# Mutating a minibinder against an HD domain-containing protein

The target was an HD domain-containing protein from Selenomonas.

Target sequence: MLEQLCFEIEDMNLKVELAVRERQLCYRVGDGEFAVLDGGRRWLRRLEKLHLGSWRASYQPPVPPERHSLWRLAFKDSKLGQRRIVGDNAHPGSWAAFIDLMNEIPGVEINRVRQLEQVALILHDTMDNPRGNIYLPKSKKISLVEKLIINRGKHILVFTRHKQGLGTERHAFDSVRNVPLLLERIAEHAAEWQMQQDGVTDDFLPRVEWKLSWRDGSEDTGCYVLRGDAMPEPWKNFMEEIGKFTGNVRGRIF

Starting binder sequence: MDEFEEIEEDANTAARLIELLRRNGIPKEAYERVDALGRRFQVVRAYDPRNPDRPILISEQLPR

The predicted pose of the binder on its target:
């Protein structure tokens, strides 16, 4: 049976305290006074189903962040004893459900949107052979491969473009401010990106393979064939944002 | 190594080269680029000693 719980998110200046007193669940938010939570027994039963005892003592991101986002959970339970859990930008698998429960407490509003750590894209396409001229017909297309990676912890965007037989361009952009903002805009459309087209193979061109790496350590991957009538609208907007970020509009698929 | 692991290594290399530039200062060969929106970028051509025939252009936006 839960006896006490304290939950803190440092960058939100949030502190939520719970105590079971006389068979009632009491709560306090910040420097407020303790009040009785309406429906506290049902709330506690839902908390018990999250199995907080299975949470690790520490949750750290796979790559050290430049900006820490710290949270702490301490609780005392008659069966589990006293537990202390700390985290930095990384969360247990039942985090969203825990936040939903916390948001039922009056005065608590926690945004549970997942944050991107990294986006990686690989575009495969073809292009006309630029060595064709008016005296000799262009005899075949050459391959074009573009690669893009955006990483929050490194504050970097790297873009490469390889044209078969012509070489590779490599560009890096370093921005402590703008890389996190770009990743937040991408995260807003991530559900639409996670749709995978059936039957997409190496033979389909133009084709984009992508990988989203989240701060919680999860990854999502997918593949699109970039044809006009099958191309999702968020993709066009994303490529415009990349072009604005780099100062070199890359409307390859647009 | 799959294609995603390759691109992640490219990011690691670029980040290392950027850190070296910060420690050692901007080389005299640096140049400025102005994009279509009038934004100014300082551009440095950097070389990874492991792949000297594969330079990387490192850009940082300059204040107005």
């Amino acid at each position: 049976m839960l006896e006490q719980l304290c939950f803190e998110i440092e960058d939100m200046n949030l502190k939520v305290e719970l105590a079971v007193r006389e068979r009632q669940l009491c709560y306090r938010v910040g420097d407020g006074e303790f009040a009785v939570l309406d429906g506290g027994r049902r709330w506690l039963r839902r908390l018990e189903k999250l199995h907080l005892g299975s949470w690790r003592a520490s949750y750290q991101p796979p790559v050290p962040p430049e900006r820490h986002s710290l949270w702490r959970l301490a609780f005392k339970d008659s069966k589990l004893g006293q537990r202390r859990i700390v985290g930095d930008n990384a969360h247990p698998g039942s985090w969203a459900a825990f936040i939903d429960l916390m948001n039922e407490i009056p005065g608590v509003e926690i945004n549970r949107v997942r944050q991107l750590e990294q986006v990686a894209l690989i575009l495969h396409d073809t292009m006309d052979n630029p060595r064709g001229n008016i005296y000799l017909p262009k005899s075949k297309k050459i391959s074009l491969v573009e690669k893009l990676i955006i990483n929050r912890g490194k504050h970097i965007l790297v873009f490469t473009r390889h044209k078969q037989g012509l070489g590779t361009e490599r560009h890096a952009f370093d921005s402590v401010r703008n890389v996190p903002l770009l990743l937040e805009r991408i995260a807003e459309h991530a559900a639409e990106w996670q749709m995978q087209q059936d039957g997409v193979t190496d033979d389909f061109l133009p084709r984009v393979e992508w990988k989203l790496s989240w701060r919680d350590g999860s990854e999502d991957t997918g593949c699109y064939v970039l044809r006009g009538d099958a191309m999702p609208e968020p993709w066009k907007n994303f490529m415009e944002e990349i072009g604005k970020f780099t100062g070199n509009v890359r409307g390859r698929i647009f | 190594m799959d294609e995603f692991e390759e691109i992640e290594e490219d990011a690691n290399t670029a980040a290392r080269l950027i850190e070296l530039l910060r420690r050692n200062g901007i080389p005299k060969e640096a140049y400025e680029r102005v994009d279509a929106l009038g934004r100014r970028f300082q551009v440095v051509r950097a070389y990874d000693p492991r792949n000297p025939d594969r330079p990387i252009l490192i850009s940082e936006q300059l204040p107005r």

Every structure and every effect on binding described here was computed, not measured.

## 1. Ala11Leu

The first mutation, Ala11Leu in the binder's first helix, increased predicted affinity. Alanine had reached only the target's Ile149, whereas leucine also lay against Asn151, Lys154 and Ile156. The larger hydrophobic side chain probably covered strand surface that a methyl group had left exposed. This variant became the working design.

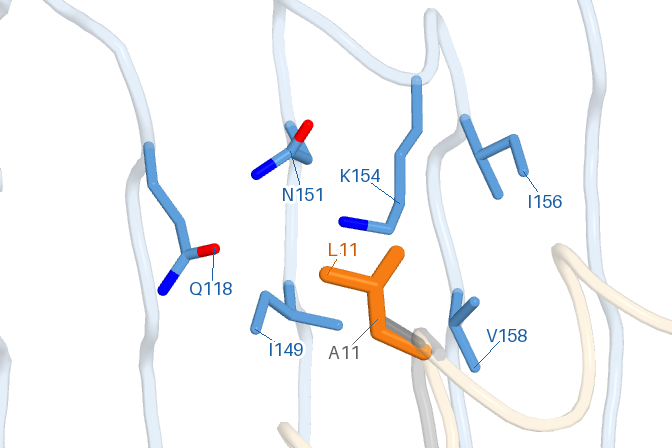
Ala11Leu, with the old side chain gray, the new one orange, and target residues including Ile149, Asn151, Lys154 and Ile156 blue. Here and below, any dashes link polar atoms that lie close in one sampled model; the discussion ignores those that don't recur across predictions.

## 2. Glu8Gln/Asp35Gly

With Glu8Gln in the helix and Asp35Gly in the first strand, computed binding went down sharply. Gln8 kept the hydrogen bond to the target's Gln118 but lost contact with its Ile149, and Gly35 gave up aspartate's contact with the target's Gly247. Glycine may have loosened the strand, though this step did not separate the mutations. Neither was kept.

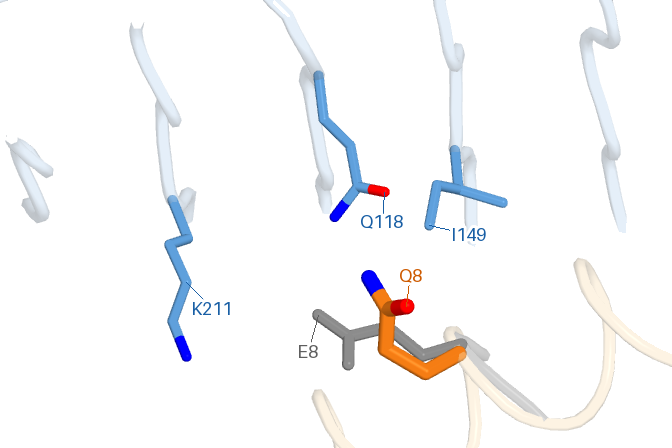
Glu8Gln beside the target's Gln118, Ile149 and Lys211.

## 3. Leu11Met/Arg33Gln

Pairing Leu11Met in the helix with Arg33Gln in the first strand left predicted affinity about the same. Methionine retained leucine's contacts and added the target's Val158, while Gln33 lost a hydrogen bond to the target's Asn248. Either both effects were small or they offset each other. The working design stayed as it was.

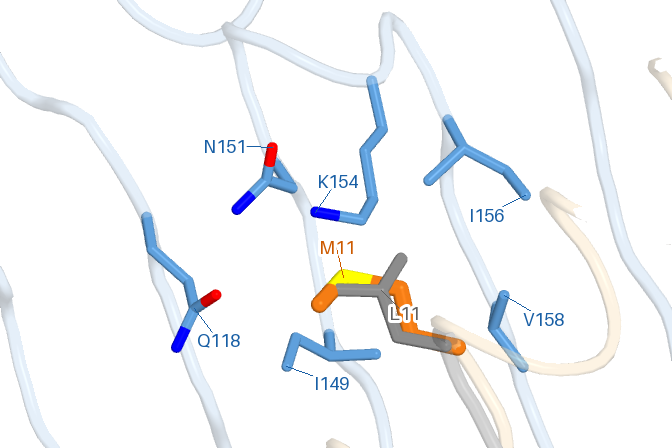
Leu11Met among the target's Ile149, Asn151, Lys154, Ile156 and Val158.

## 4. Ile7Leu/Glu8Gln/Asp10Glu

The helix mutations Ile7Leu/Glu8Gln/Asp10Glu made computed binding go up. Leu7 kept isoleucine's contacts with the target's Lys147 and Ile149 and added Ala120 and Leu148. Asp10 had only grazed the target, but Glu10, longer by a methylene, formed a salt bridge with its Arg170. Gln8 again held the target's Gln118 while losing Ile149. The salt bridge and broader packing were both plausible contributors, and all three mutations were carried forward.

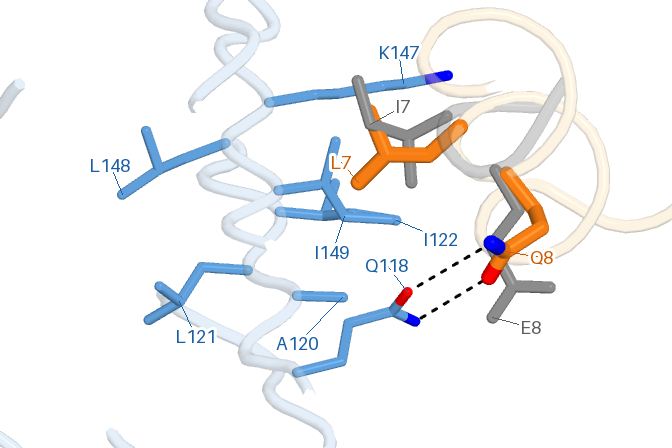
Ile7Leu and Glu8Gln near the target's Gln118, Ala120, Lys147, Leu148 and Ile149.

## 5. Leu57Gln

Leu57Gln, in the binder's third strand, had no clear effect on predicted affinity and was not kept. Both residues made backbone hydrogen bonds with the target's Arg170 and Ala172, and glutamine also touched His171. Strand pairing uses main-chain atoms, which may explain why the side chain mattered little.

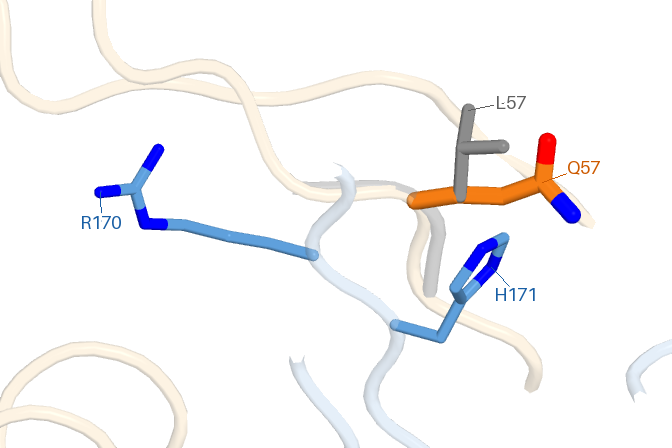
Leu57Gln next to the target's Arg170 and His171.

## 6. Ile18Leu

After Ile18Leu, farther along the helix, predicted affinity decreased. Both isomers rested against the target's Ile156 and Asp174, so the local contacts did not explain the loss. Elsewhere, the binder's Arg33 lost its hydrogen bond to the target's Thr246 backbone, but that had happened without penalty in step 5. Isoleucine's branching may simply have fitted better, and it was retained.

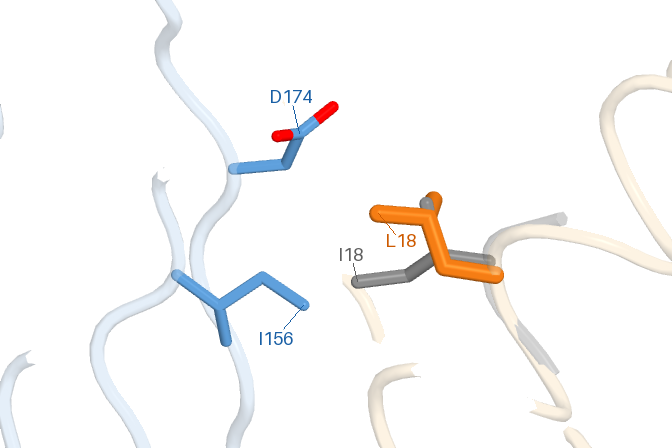
Ile18Leu with the target's Ile156 and Asp174.

## 7. Glu3His/Glu10Ser/Asp35Thr

This step combined Glu3His/Glu10Ser in the helix with Asp35Thr in the first strand, and computed binding went down steeply. In the working design, Glu3 touched the target's Ile122 and hydrogen-bonded to His124, Glu10 paired with the target's Arg170, and Asp35 met its Gly247. The mutant could not be placed reliably on the target, so its contacts were unknown and no single mutation could be blamed. It was discarded.

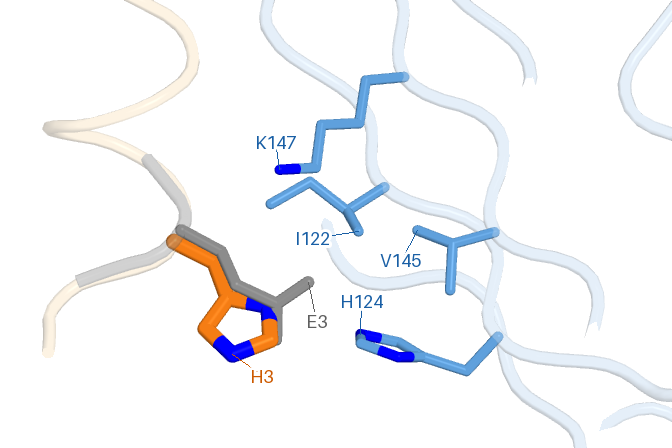
Glu3His with the target's Ile122, His124, Val145 and Lys147.

## 8. Glu10Leu/Asn12Val/Gln61Val

Glu10Leu/Asn12Val in the helix, together with Gln61Val in the third strand, greatly decreased predicted affinity. Leu10 lay against the target's Lys147, Ile149, Val158 and Thr160 but could not form the salt bridge to Arg170. Binder positions 12 and 61, previously marginal, now made backbone hydrogen bonds to the target's Arg170 and Ala172, respectively. These new partners suggested that the binder had shifted into a less favorable position. The working design was unchanged.

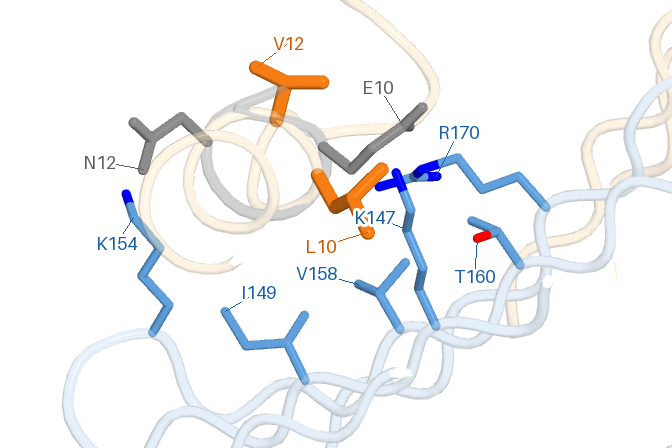
Glu10Leu and Asn12Val with the target's Lys147, Ile149, Lys154, Val158, Thr160 and Arg170.

## 9. Arg33Lys

With Arg33Lys in the first strand, computed binding held roughly steady. Arginine had donated a hydrogen bond to the backbone of the target's Thr246, whereas lysine only brushed Asn248. That bond therefore seemed to contribute little. Arg33 stayed in the working design.

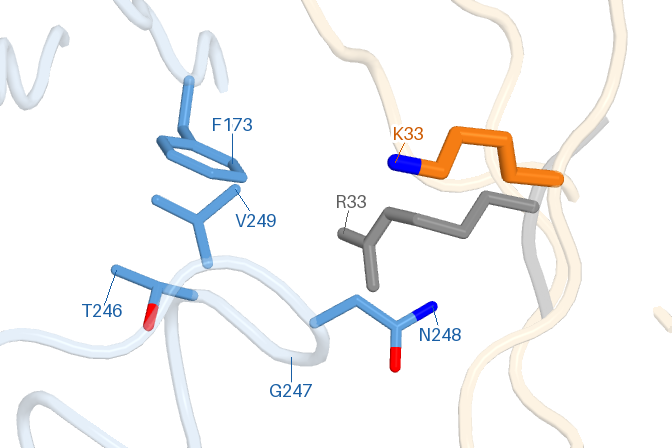
Arg33Lys near the target's Thr246, Gly247 and Asn248.

## 10. Phe4Tyr/Ile56Ser

Phe4Tyr in the helix and Ile56Ser in the third strand together brought a large decrease in predicted affinity. Tyr4 remained against the target's Ala120, Ile122 and Lys211, but traded packing with Glu209 and Trp210 for a hydrogen bond to the Trp210 backbone. Ser56 lost isoleucine's contacts with the target's Arg170, His171 and Ala172. Uncovering that strand was a likely cost, although the added tyrosine hydroxyl may also have hurt. Both mutations were dropped.

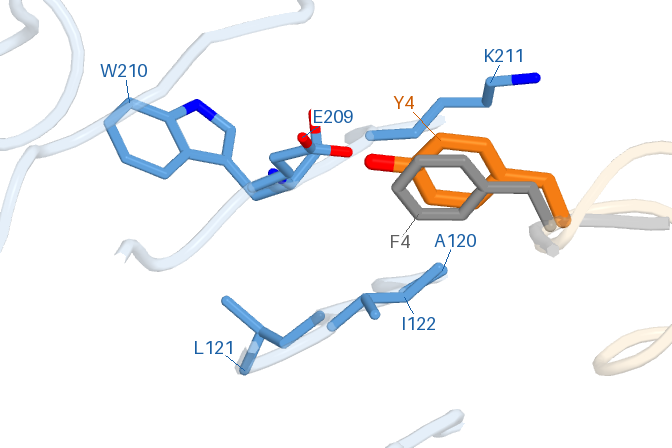
Phe4Tyr among the target's Ala120, Ile122, Glu209, Trp210 and Lys211.

## 11. Leu57Glu/Ile58Trp

When the third strand received Leu57Glu/Ile58Trp, computed binding went down by a wide margin. Glu57 preserved the backbone pairing and added a hydrogen bond to the target's His171. Ile58 had scarcely reached the target's Ala172, while tryptophan leaned on it and hydrogen-bonded to Asp174. These added contacts did not account for the result; partial burial of a charge or strain from the bulky ring might have. The pair was not kept.

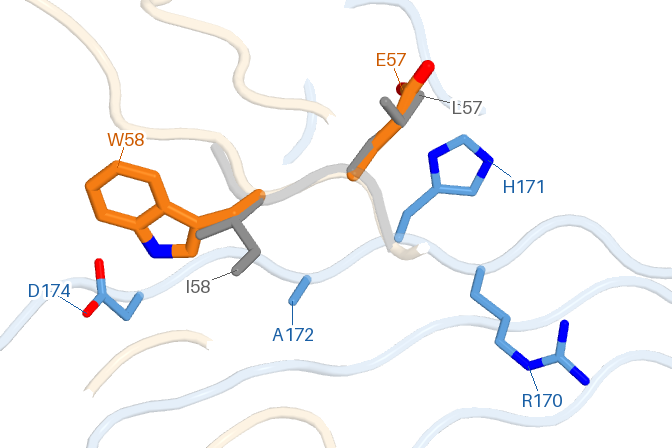
Leu57Glu and Ile58Trp along the target's Arg170, His171, Ala172 and Asp174.

## 12. Asn51Asp/Glu60Met

Asn51Asp in a loop, combined with Glu60Met in the third strand, increased predicted affinity. Glu60 had placed a negative charge beside the target's Asp174, and methionine replaced that likely repulsion with neutral packing. Asn51 had made no steady contact, and Asp51 only skimmed the target's Arg170, though their charges were complementary. The binder's Arg54 also gained a hydrogen bond to the target's Thr168. The step did not isolate either mutation, and both entered the working design.

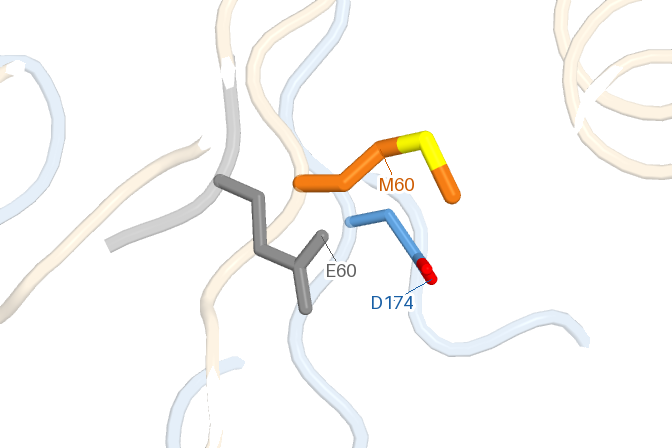
Glu60Met beside the target's Asp174.

## 13. Leu7Ile/Gln8Glu/Leu57Ile

The helix reversions Leu7Ile/Gln8Glu, plus Leu57Ile in the third strand, left computed binding essentially level. Ile7 lost the target's Ala120 and Leu148, while Glu8 regained its Ile149 and a salt bridge to its Lys211. Ile57 maintained the strand pairing and touched the target's His171. Since two mutations from step 4 could be undone here without evident cost, Asp10Glu looked the likeliest source of that gain. The working design was retained.

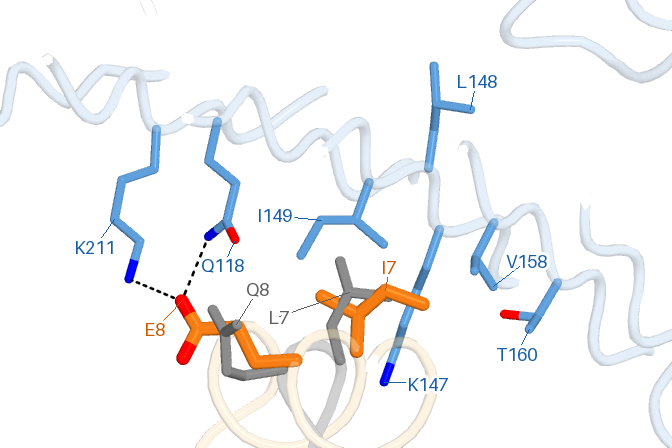
Leu7Ile and Gln8Glu near the target's Gln118, Lys147, Leu148, Ile149 and Lys211.

## 14. Glu10Arg

Reversing a helix charge with Glu10Arg decreased predicted affinity. Glutamate had lain against the target's Val158 and Thr160 while forming the salt bridge to Arg170. Arginine lost these interactions and put a positive charge close to that same target arginine. This single mutation supported the inference that the site favored an acidic partner, and Glu10 was kept.

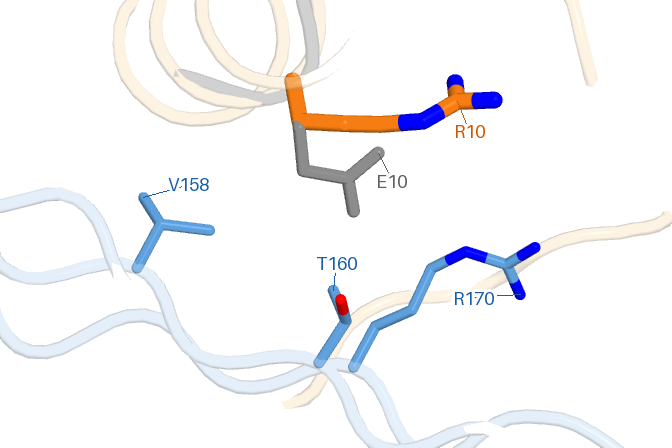
Glu10Arg with the target's Val158, Thr160 and Arg170.

## 15. Leu11Met/Arg39Lys/Asp48His

With Leu11Met in the helix, Arg39Lys in the second strand and Asp48His in a loop, computed binding went down. Met11 again added the target's Val158. Lys39 touched the target's Asn178, giving up arginine's hydrogen bond to the Lys244 backbone and its contact with Phe245. His48 lost aspartate's salt bridge to the target's Arg170. Methionine had appeared tolerable in step 3, so the other two mutations were the likelier causes. None was adopted.

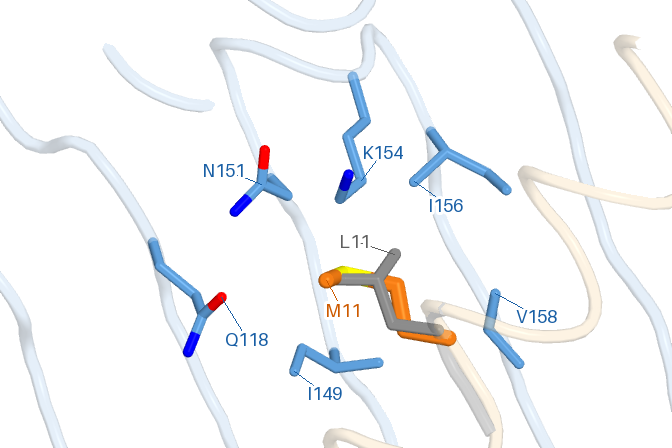
Leu11Met beside the target's Ile149, Asn151, Lys154, Ile156 and Val158.

## 16. Glu3Val/Met60Glu

Glu3Val in the helix and the strand reversion Met60Glu led to a decrease in predicted affinity. Val3 still touched the target's Ile122 but lost the hydrogen bond to His124 and a salt bridge to Lys147. Glu60 restored the like charge near the target's Asp174, whose backbone no longer paired with the binder's Gln61. The result fitted the repulsion proposed in step 12, although either mutation could have contributed. Both were set aside.

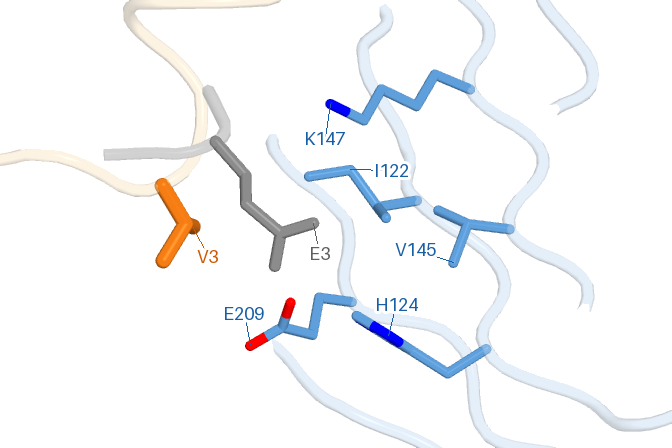
Glu3Val near the target's Ile122, His124, Lys147 and Glu209.

## 17. Asn12Asp

The helix mutation Asn12Asp made no appreciable difference to computed binding. Like asparagine, aspartate made only glancing contact with the target's Lys154, so the opposite charges apparently formed no useful pair. The working design kept Asn12.

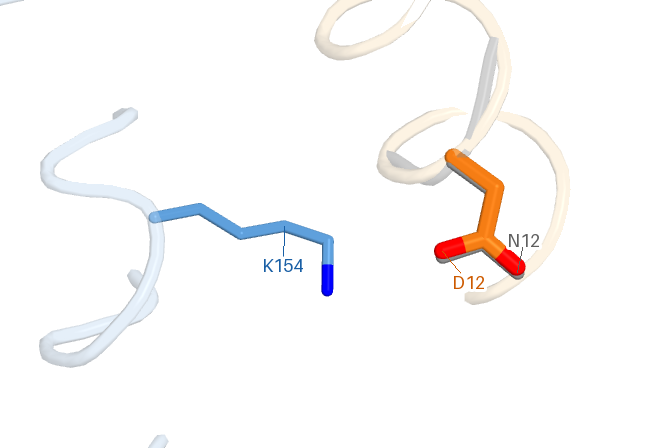
Asn12Asp beside the target's Lys154.

## The final design

The best design was the working design from step 12, carrying Ile7Leu/Glu8Gln/Asp10Glu/Ala11Leu/Asn51Asp/Glu60Met. Its predicted affinity was far higher than that of the starting binder, and its interface was modelled with confidence.

Final binder sequence: MDEFEELQEELNTAARLIELLRRNGIPKEAYERVDALGRRFQVVRAYDPRDPDRPILISMQLPR

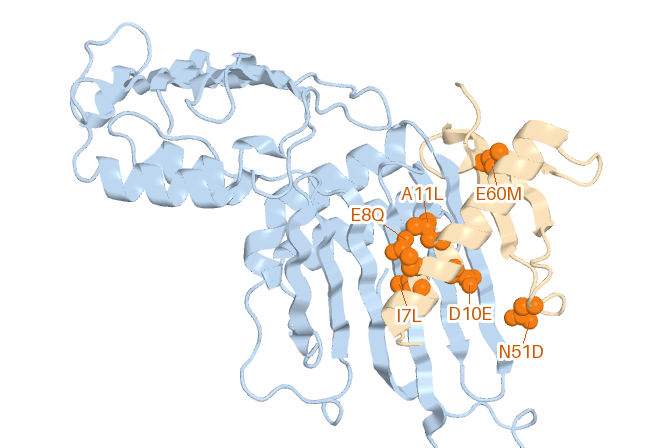
The final complex, with the target pale blue, the binder pale orange, and side chains that differ from the start as orange spheres.

## What the target wanted from a binder

The predictions favored a helix that laid hydrophobic side chains across the target's strands: Phe4 near the target's Ala120, Ile122 and Trp210, leucine or isoleucine at position 7, and leucine, or perhaps methionine, at position 11 over the target's Ile149 and Ile156. At position 18 they preferred isoleucine to leucine.

They also favored a third strand paired, through the backbones of binder residues 57, 59 and 61, with the target's Arg170, Ala172 and Asp174. Position 57 accepted several uncharged side chains, while position 56 appeared to need a hydrophobic one such as isoleucine.

Around this core, the predictions rewarded complementary charge, most clearly glutamate at binder position 10 facing the target's Arg170. Evidence from combined mutations also supported keeping the binder's Glu3, Asp35, Arg39 and Asp48, and a neutral residue such as Met60 beside the target's Asp174.

The predictions argued against like charges near the target's Arg170 or Asp174 and, less certainly, against glycine at binder position 35, serine at 56, or glutamate at 57 together with tryptophan at 58. Extra contacts alone did not ensure an increase in predicted affinity.